Interviewer: The binder, a nanobody, covers a patch of a DUF3168 domain-containing protein where strands bearing aromatic and charged side chains lie beside two proline-containing loops.

The target sequence is: MVNPDLELQGAIVARLKARAGLTAKVAQRIYDRPPTNAPFPYVEYGESQVIRDDVGCLKSNLIYVTIHVWSQYSGGFKELKELIHEVVEALDEAPLVLPSHRLISITRQDTRHFKDPDEVTTHGVVEFVARVETPA

The starting nanobody is: QVQLVESGGGLVRPGGSLRLSCAASGSLSSMDIVGWYRQAPGKQRELVARITGDTNIRYADSVKGRFTISRDNAKNAVYLQMNSLKPEDTAVYYCNAQNWRLGGLSYWGQGTQVTVSS

How do they meet?

Designer: Numbering sequentially along each chain, CDR2 lies along the target loop from Arg33 to Phe40. CDR3 covers the strands around target Phe114 and His123, and framework residues meet target Pro117. All structures and outcomes here are computed, not measured, with each effect judged by comparing predicted interfaces.

Interviewer: Call the best design so far the template. What does R58T/W100N do to it?

Designer: Binder Arg58 rests against target Asn37 and Phe40 and hydrogen-bonds to the Ala38 backbone. Binder Trp100 spreads over target Glu47, His68, Arg112, Phe114, His123 and Val125. Predicted binding is greatly reduced, and no reliable pose emerges. Both smaller residues probably give up useful contact, though their effects cannot be separated.

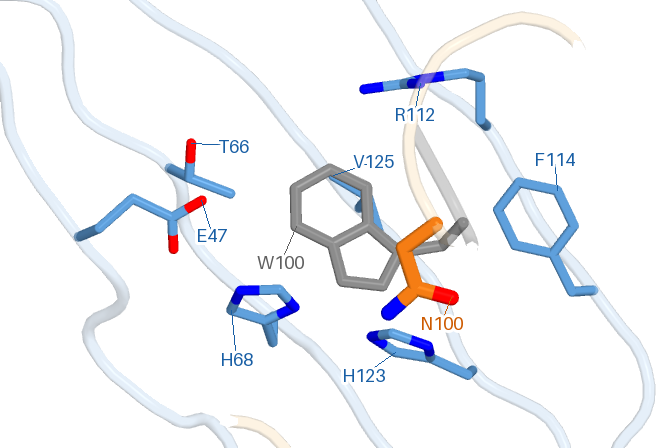
W100N laid onto the template's pose, with the old side chain gray, the new one orange, and target residues including His68, Phe114 and His123 blue. In every panel, a dashed line is a polar contact in that particular model; the text goes by what most predictions agree on, which may be fewer bonds.

Interviewer: And hydrophobic replacements for those same contacts, R58I/W100L?

Designer: These are also expected to hurt badly, leaving the binder's placement uncertain. Hydrophobicity alone seems insufficient, and isoleucine cannot supply arginine's side-chain hydrogen bond.

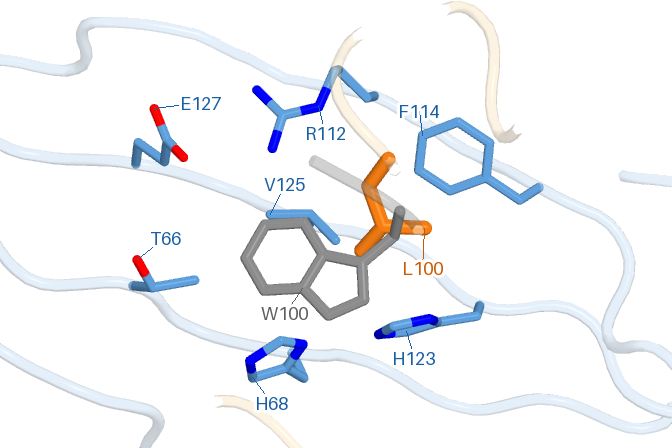
W100L among target His68, Arg112, Phe114 and His123.

Interviewer: What about T55S/W100F?

Designer: Binder Thr55 touches target Arg33, while Trp100 covers the strands. Predicted binding is essentially unchanged, so the template stays. Ser55 still meets Arg33. Phe100 retains target His68, Phe114, His123 and Val125, plus the backbone hydrogen bond to Arg112, suggesting that a single ring suffices.

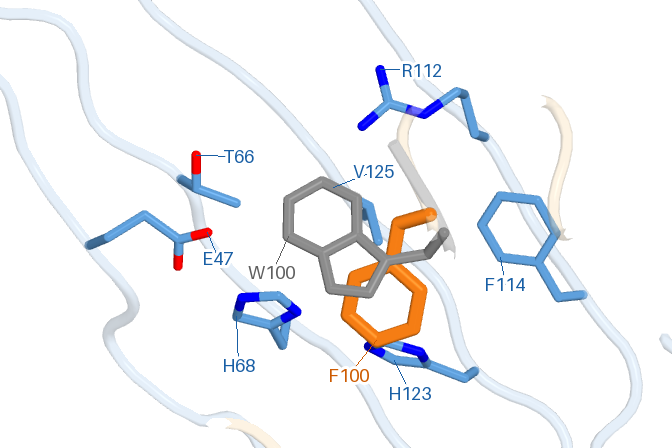
W100F beside target His68, Phe114, His123 and Val125.

Interviewer: How does N96I/W100R fare?

Designer: Binder Asn96 only grazes target Pro117, in contrast to Trp100's broad footprint. Predicted binding is sharply reduced. Ile96 remains marginal. Arg100 keeps target Phe114, hydrogen-bonds to His123 and forms a salt bridge with Asp116, but leaves His68 and Val125. Binder Arg101 also loses its salt bridge to target Glu47. A charge may sit poorly on this aromatic patch, though Ile96 could contribute.

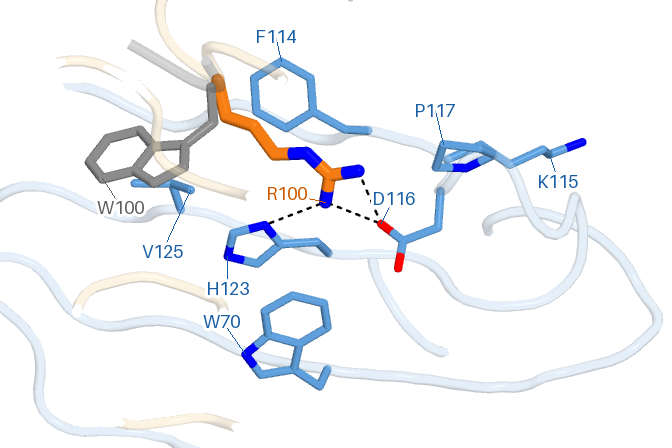
W100R near target Phe114, Asp116 and His123.

Interviewer: What happens with I33Q/W100I?

Designer: Binder Ile33, in CDR1, just brushes target Trp70 and His123, and Trp100 again starts across the strands. Predicted binding is improved, and this variant becomes the template. Gln33 hydrogen-bonds to target Asp116, while Ile100 keeps Phe114, His123 and the backbone bond to Arg112. Binder Asn96 now meets target Pro117 and binder Gln98 bonds to the target Lys115 backbone, although the Arg101 salt bridge goes. The new contacts plausibly outweigh the smaller footprint.

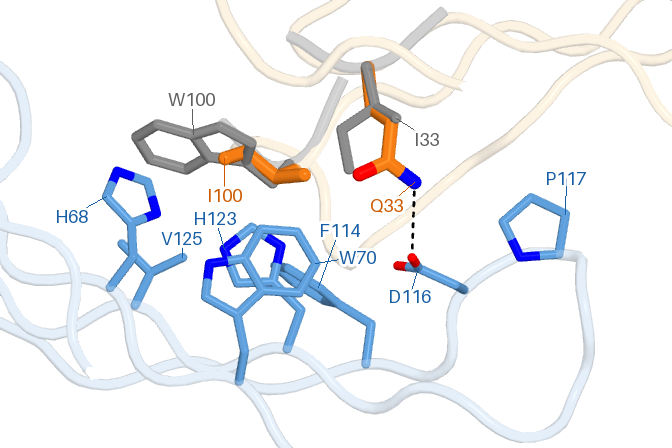
I33Q/W100I with target Trp70, Phe114, Asp116 and His123.

Interviewer: From there, what of Q98R/I100W?

Designer: Binder Gln98 contacts target Lys115 and Pro117, and Ile100 lies against target Phe114 and His123. Predicted binding stays about level, so neither mutation is kept. Arg98 forms a salt bridge with target Asp116, and Trp100 regains target His68 and Val125. Gln98's contacts and Asn96's packing disappear, so gains and losses may cancel.

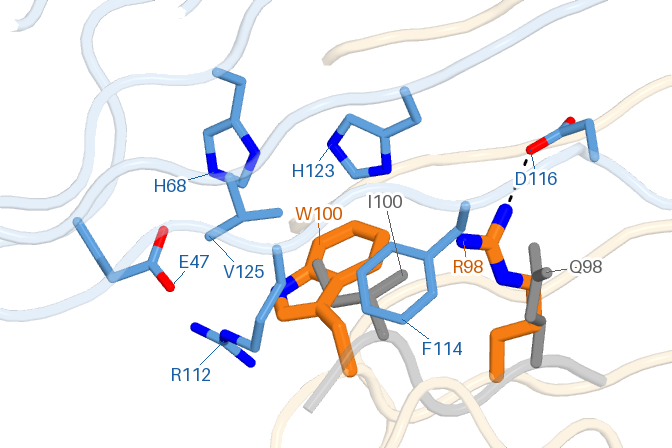
Q98R/I100W near target His68, Phe114, Asp116 and Val125.

Interviewer: And T55N/I57F, in CDR2?

Designer: Binder Thr55 meets target Arg33, and binder Ile57 pairs backbone to backbone with target Asn37. The variant is expected neither to help nor to hurt, and the template stands. Both contacts persist, and Phe57 adds packing against target Thr36. A backbone bond probably depends little on the side chain.

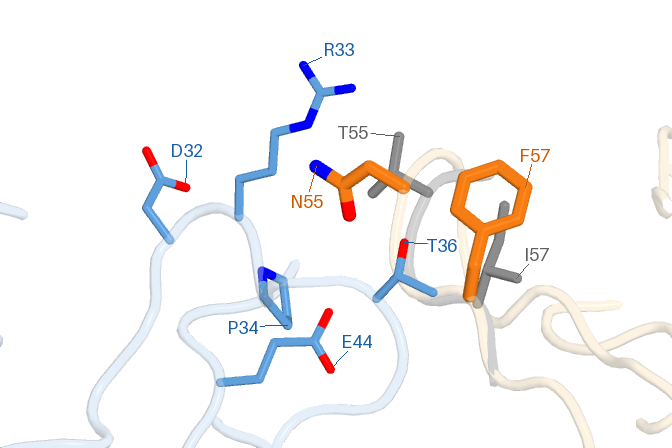
T55N/I57F alongside target Arg33, Pro34 and Thr36.

Interviewer: What does N56P/G103D do?

Designer: Binder Asn56 sits against target Pro34 and hydrogen-bonds to Tyr42 and Glu44, while binder Gly103 scarcely reaches target Phe114. Predicted binding is severely reduced, with no dependable pose. Proline lacks the amide side chain and constrains the backbone, a plausible cause, but replacing a flexible glycine could matter too.

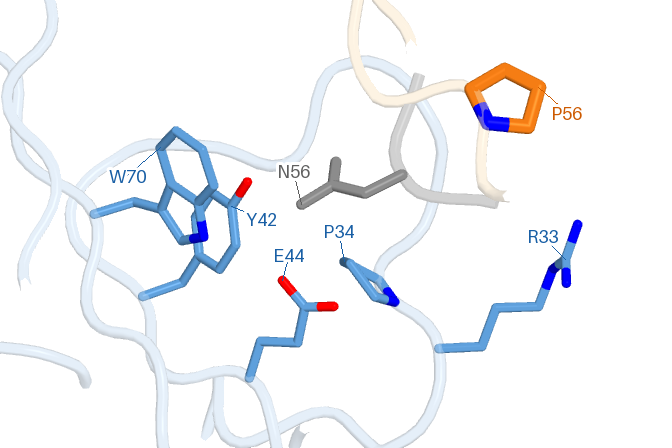
N56P with target Pro34, Tyr42 and Glu44.

Interviewer: How about T55Y/R58H?

Designer: Binder Thr55 touches target Arg33, and Arg58 holds target Asn37, Ala38 and Phe40. This pair is expected to hurt greatly. Tyr55 and His58 keep the packing, and binder Lys64 reaches target Asn37, but the Ala38 hydrogen bond vanishes. So do Asn96's packing and Gln98's bond. Histidine may be too short to replace arginine, though tyrosine's share is unresolved.

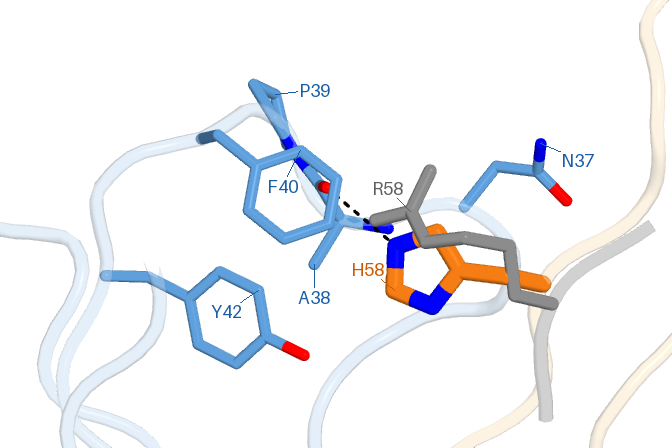
R58H beside target Asn37, Ala38 and Phe40.

Interviewer: What comes of R101K/G104Y?

Designer: Binder Arg101 and Gly104 only skim target Arg112 and Phe114, respectively. Predicted binding is roughly unchanged, and the template remains. Lys101 stays peripheral, while Tyr104 settles against Phe114, a gain perhaps offset by losing Asn96's packing and Gln98's hydrogen bond.

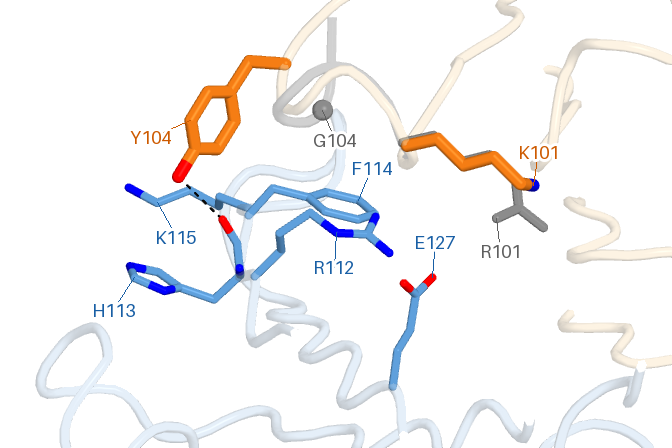
R101K/G104Y near target Arg112 and Phe114.

Interviewer: And R50Y/I57H?

Designer: Binder Arg50 leans on target Trp70 and forms a salt bridge with Asp116, while Ile57 makes its backbone bond to target Asn37. There is a large reduction in predicted binding, and no trustworthy pose to inspect. Since position 57 accepts phenylalanine, suspicion falls more on Tyr50, through its bulky ring or missing charge.

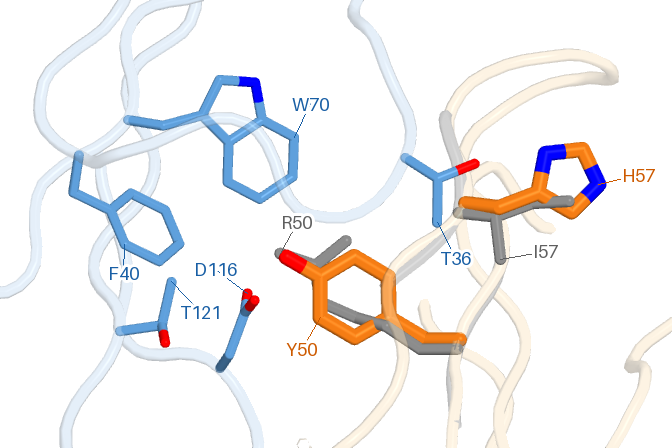
R50Y/I57H with target Thr36, Trp70 and Asp116.

Interviewer: What about R58H/N96S?

Designer: Binder Arg58 grips the target loop around Ala38, and Asn96 touches target Pro117. Predicted binding is much reduced. His58 keeps only target Phe40, and Ser96 makes no lasting contact. Arg50's packing and the hydrogen bonds from binder Gln98 and Ile100 also go. Every variant replacing Arg58 fares badly, which suggests it is an anchor, although it never changes alone.

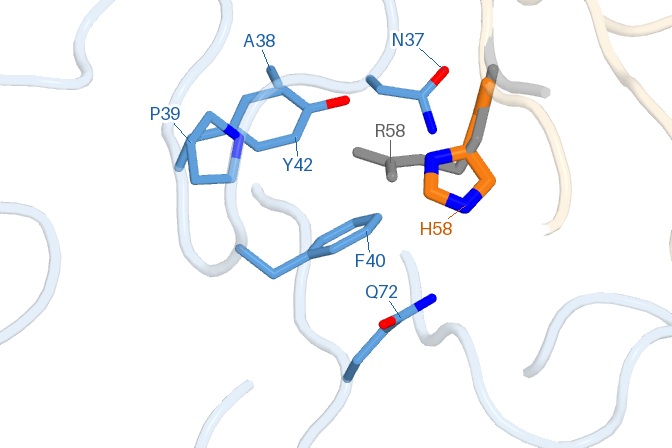
R58H among target Asn37, Ala38, Phe40 and Tyr42.

Interviewer: How does N56E/Q98R compare?

Designer: Binder Asn56 bonds to target Tyr42 and Glu44, and Gln98 to the target Lys115 backbone. The pair is expected to hurt severely, and the binder finds no convincing position. Q98R is tolerated alongside I100W, so Glu56 is the likelier cause, perhaps because target Glu44 repels it.

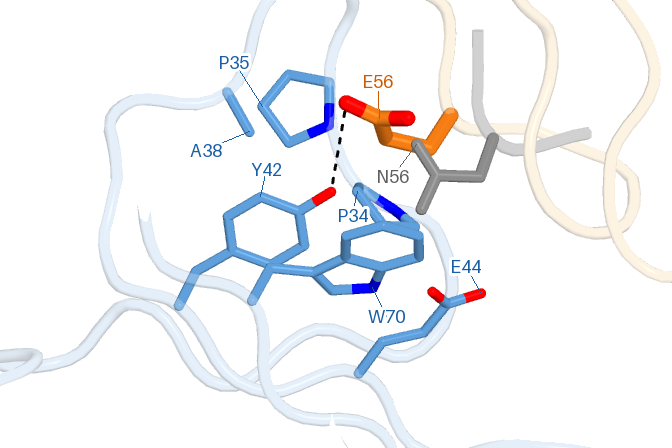
N56E near target Pro34, Tyr42 and Glu44.

Interviewer: What does Q33E/I100Y do?

Designer: Binder Gln33 hydrogen-bonds to target Asp116, and Ile100 covers target Phe114 and His123. Predicted binding is reduced. Tyr100 adds target Val125 and a hydrogen bond to His123, but Glu33 puts a negative charge near Asp116, and Asn96's packing and Gln98's bond are lost. Repulsion is a likely reason, though tyrosine's hydroxyl might also carry a cost.

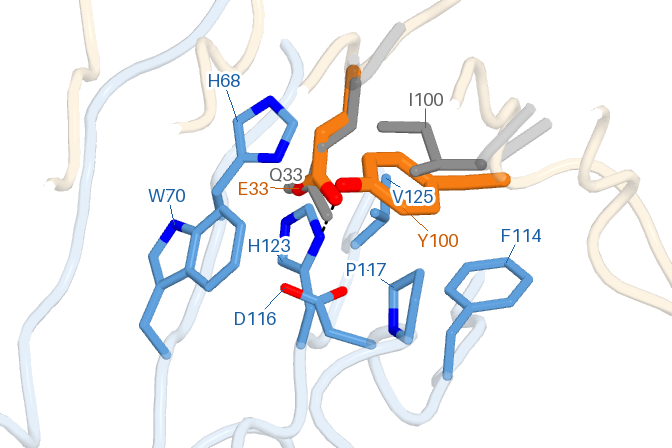
Q33E/I100Y with target Phe114, Asp116, His123 and Val125.

Interviewer: And T52V/I100F?

Designer: Binder Thr52 rests on target Trp70, and Ile100 on target Phe114 and His123. These mutations are expected to help, and both enter the template. Val52 keeps Trp70, while Phe100 adds target His68 and Trp70 to isoleucine's contacts. Better nonpolar packing around Trp70 may explain the gain, though neither mutation is isolated. It comes despite binder Gln33 and Arg50 losing their bonds to target Asp116, Arg50 leaving Trp70, and binder Asp32 approaching the like-charged target Glu47.

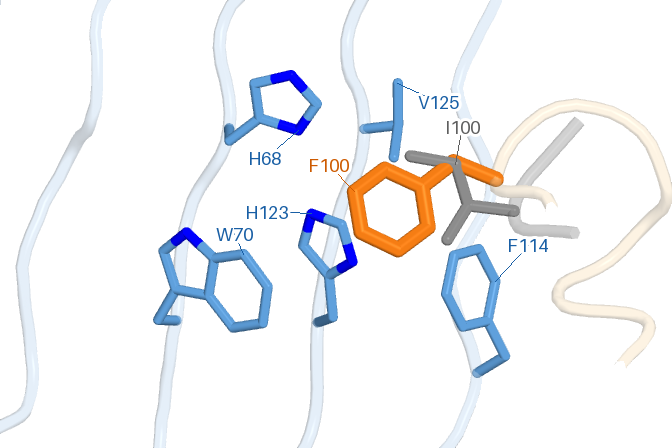
I100F among target His68, Trp70, Phe114 and His123.

Interviewer: Which design is best overall?

Designer: The one carrying I33Q/T52V/W100F relative to the start. Its predicted binding is greatly improved, and its interface is modelled with confidence.

Its sequence is: QVQLVESGGGLVRPGGSLRLSCAASGSLSSMDQVGWYRQAPGKQRELVARIVGDTNIRYADSVKGRFTISRDNAKNAVYLQMNSLKPEDTAVYYCNAQNFRLGGLSYWGQGTQVTVSS

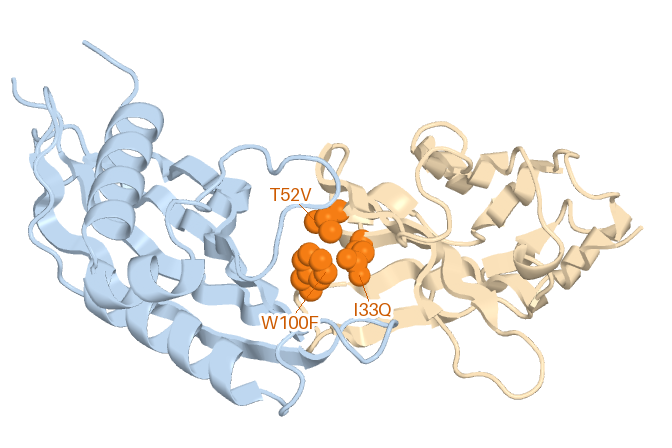
The whole final complex, with the target pale blue, the binder pale orange, and the I33Q/T52V/W100F side chains as orange spheres.

Interviewer: What does this target want from a binder?

Designer: The predictions favor a polar grip from CDR2: Asn56's neutral amide for target Tyr42 and Glu44, and Arg58's long side chain for target Ala38 and Phe40. Binder positions 57 and 59 add backbone bonds to target Asn37, while binder Tyr37, Asn96, Gln98 and Trp108 surround target Pro117.

On the strands they favor a hydrophobic residue at binder position 100, with phenylalanine alongside Val52 and a neutral Gln33 the best combination seen. Binder positions 55, 57, 101 and 104 tolerate some change without predicted gain.

Because the mutations come in pairs, the warnings are inferences: keep binder Asn56, Arg58 and probably Arg50, avoid charged or small polar residues at 100, and keep acidic side chains away from target Glu44 and Asp116.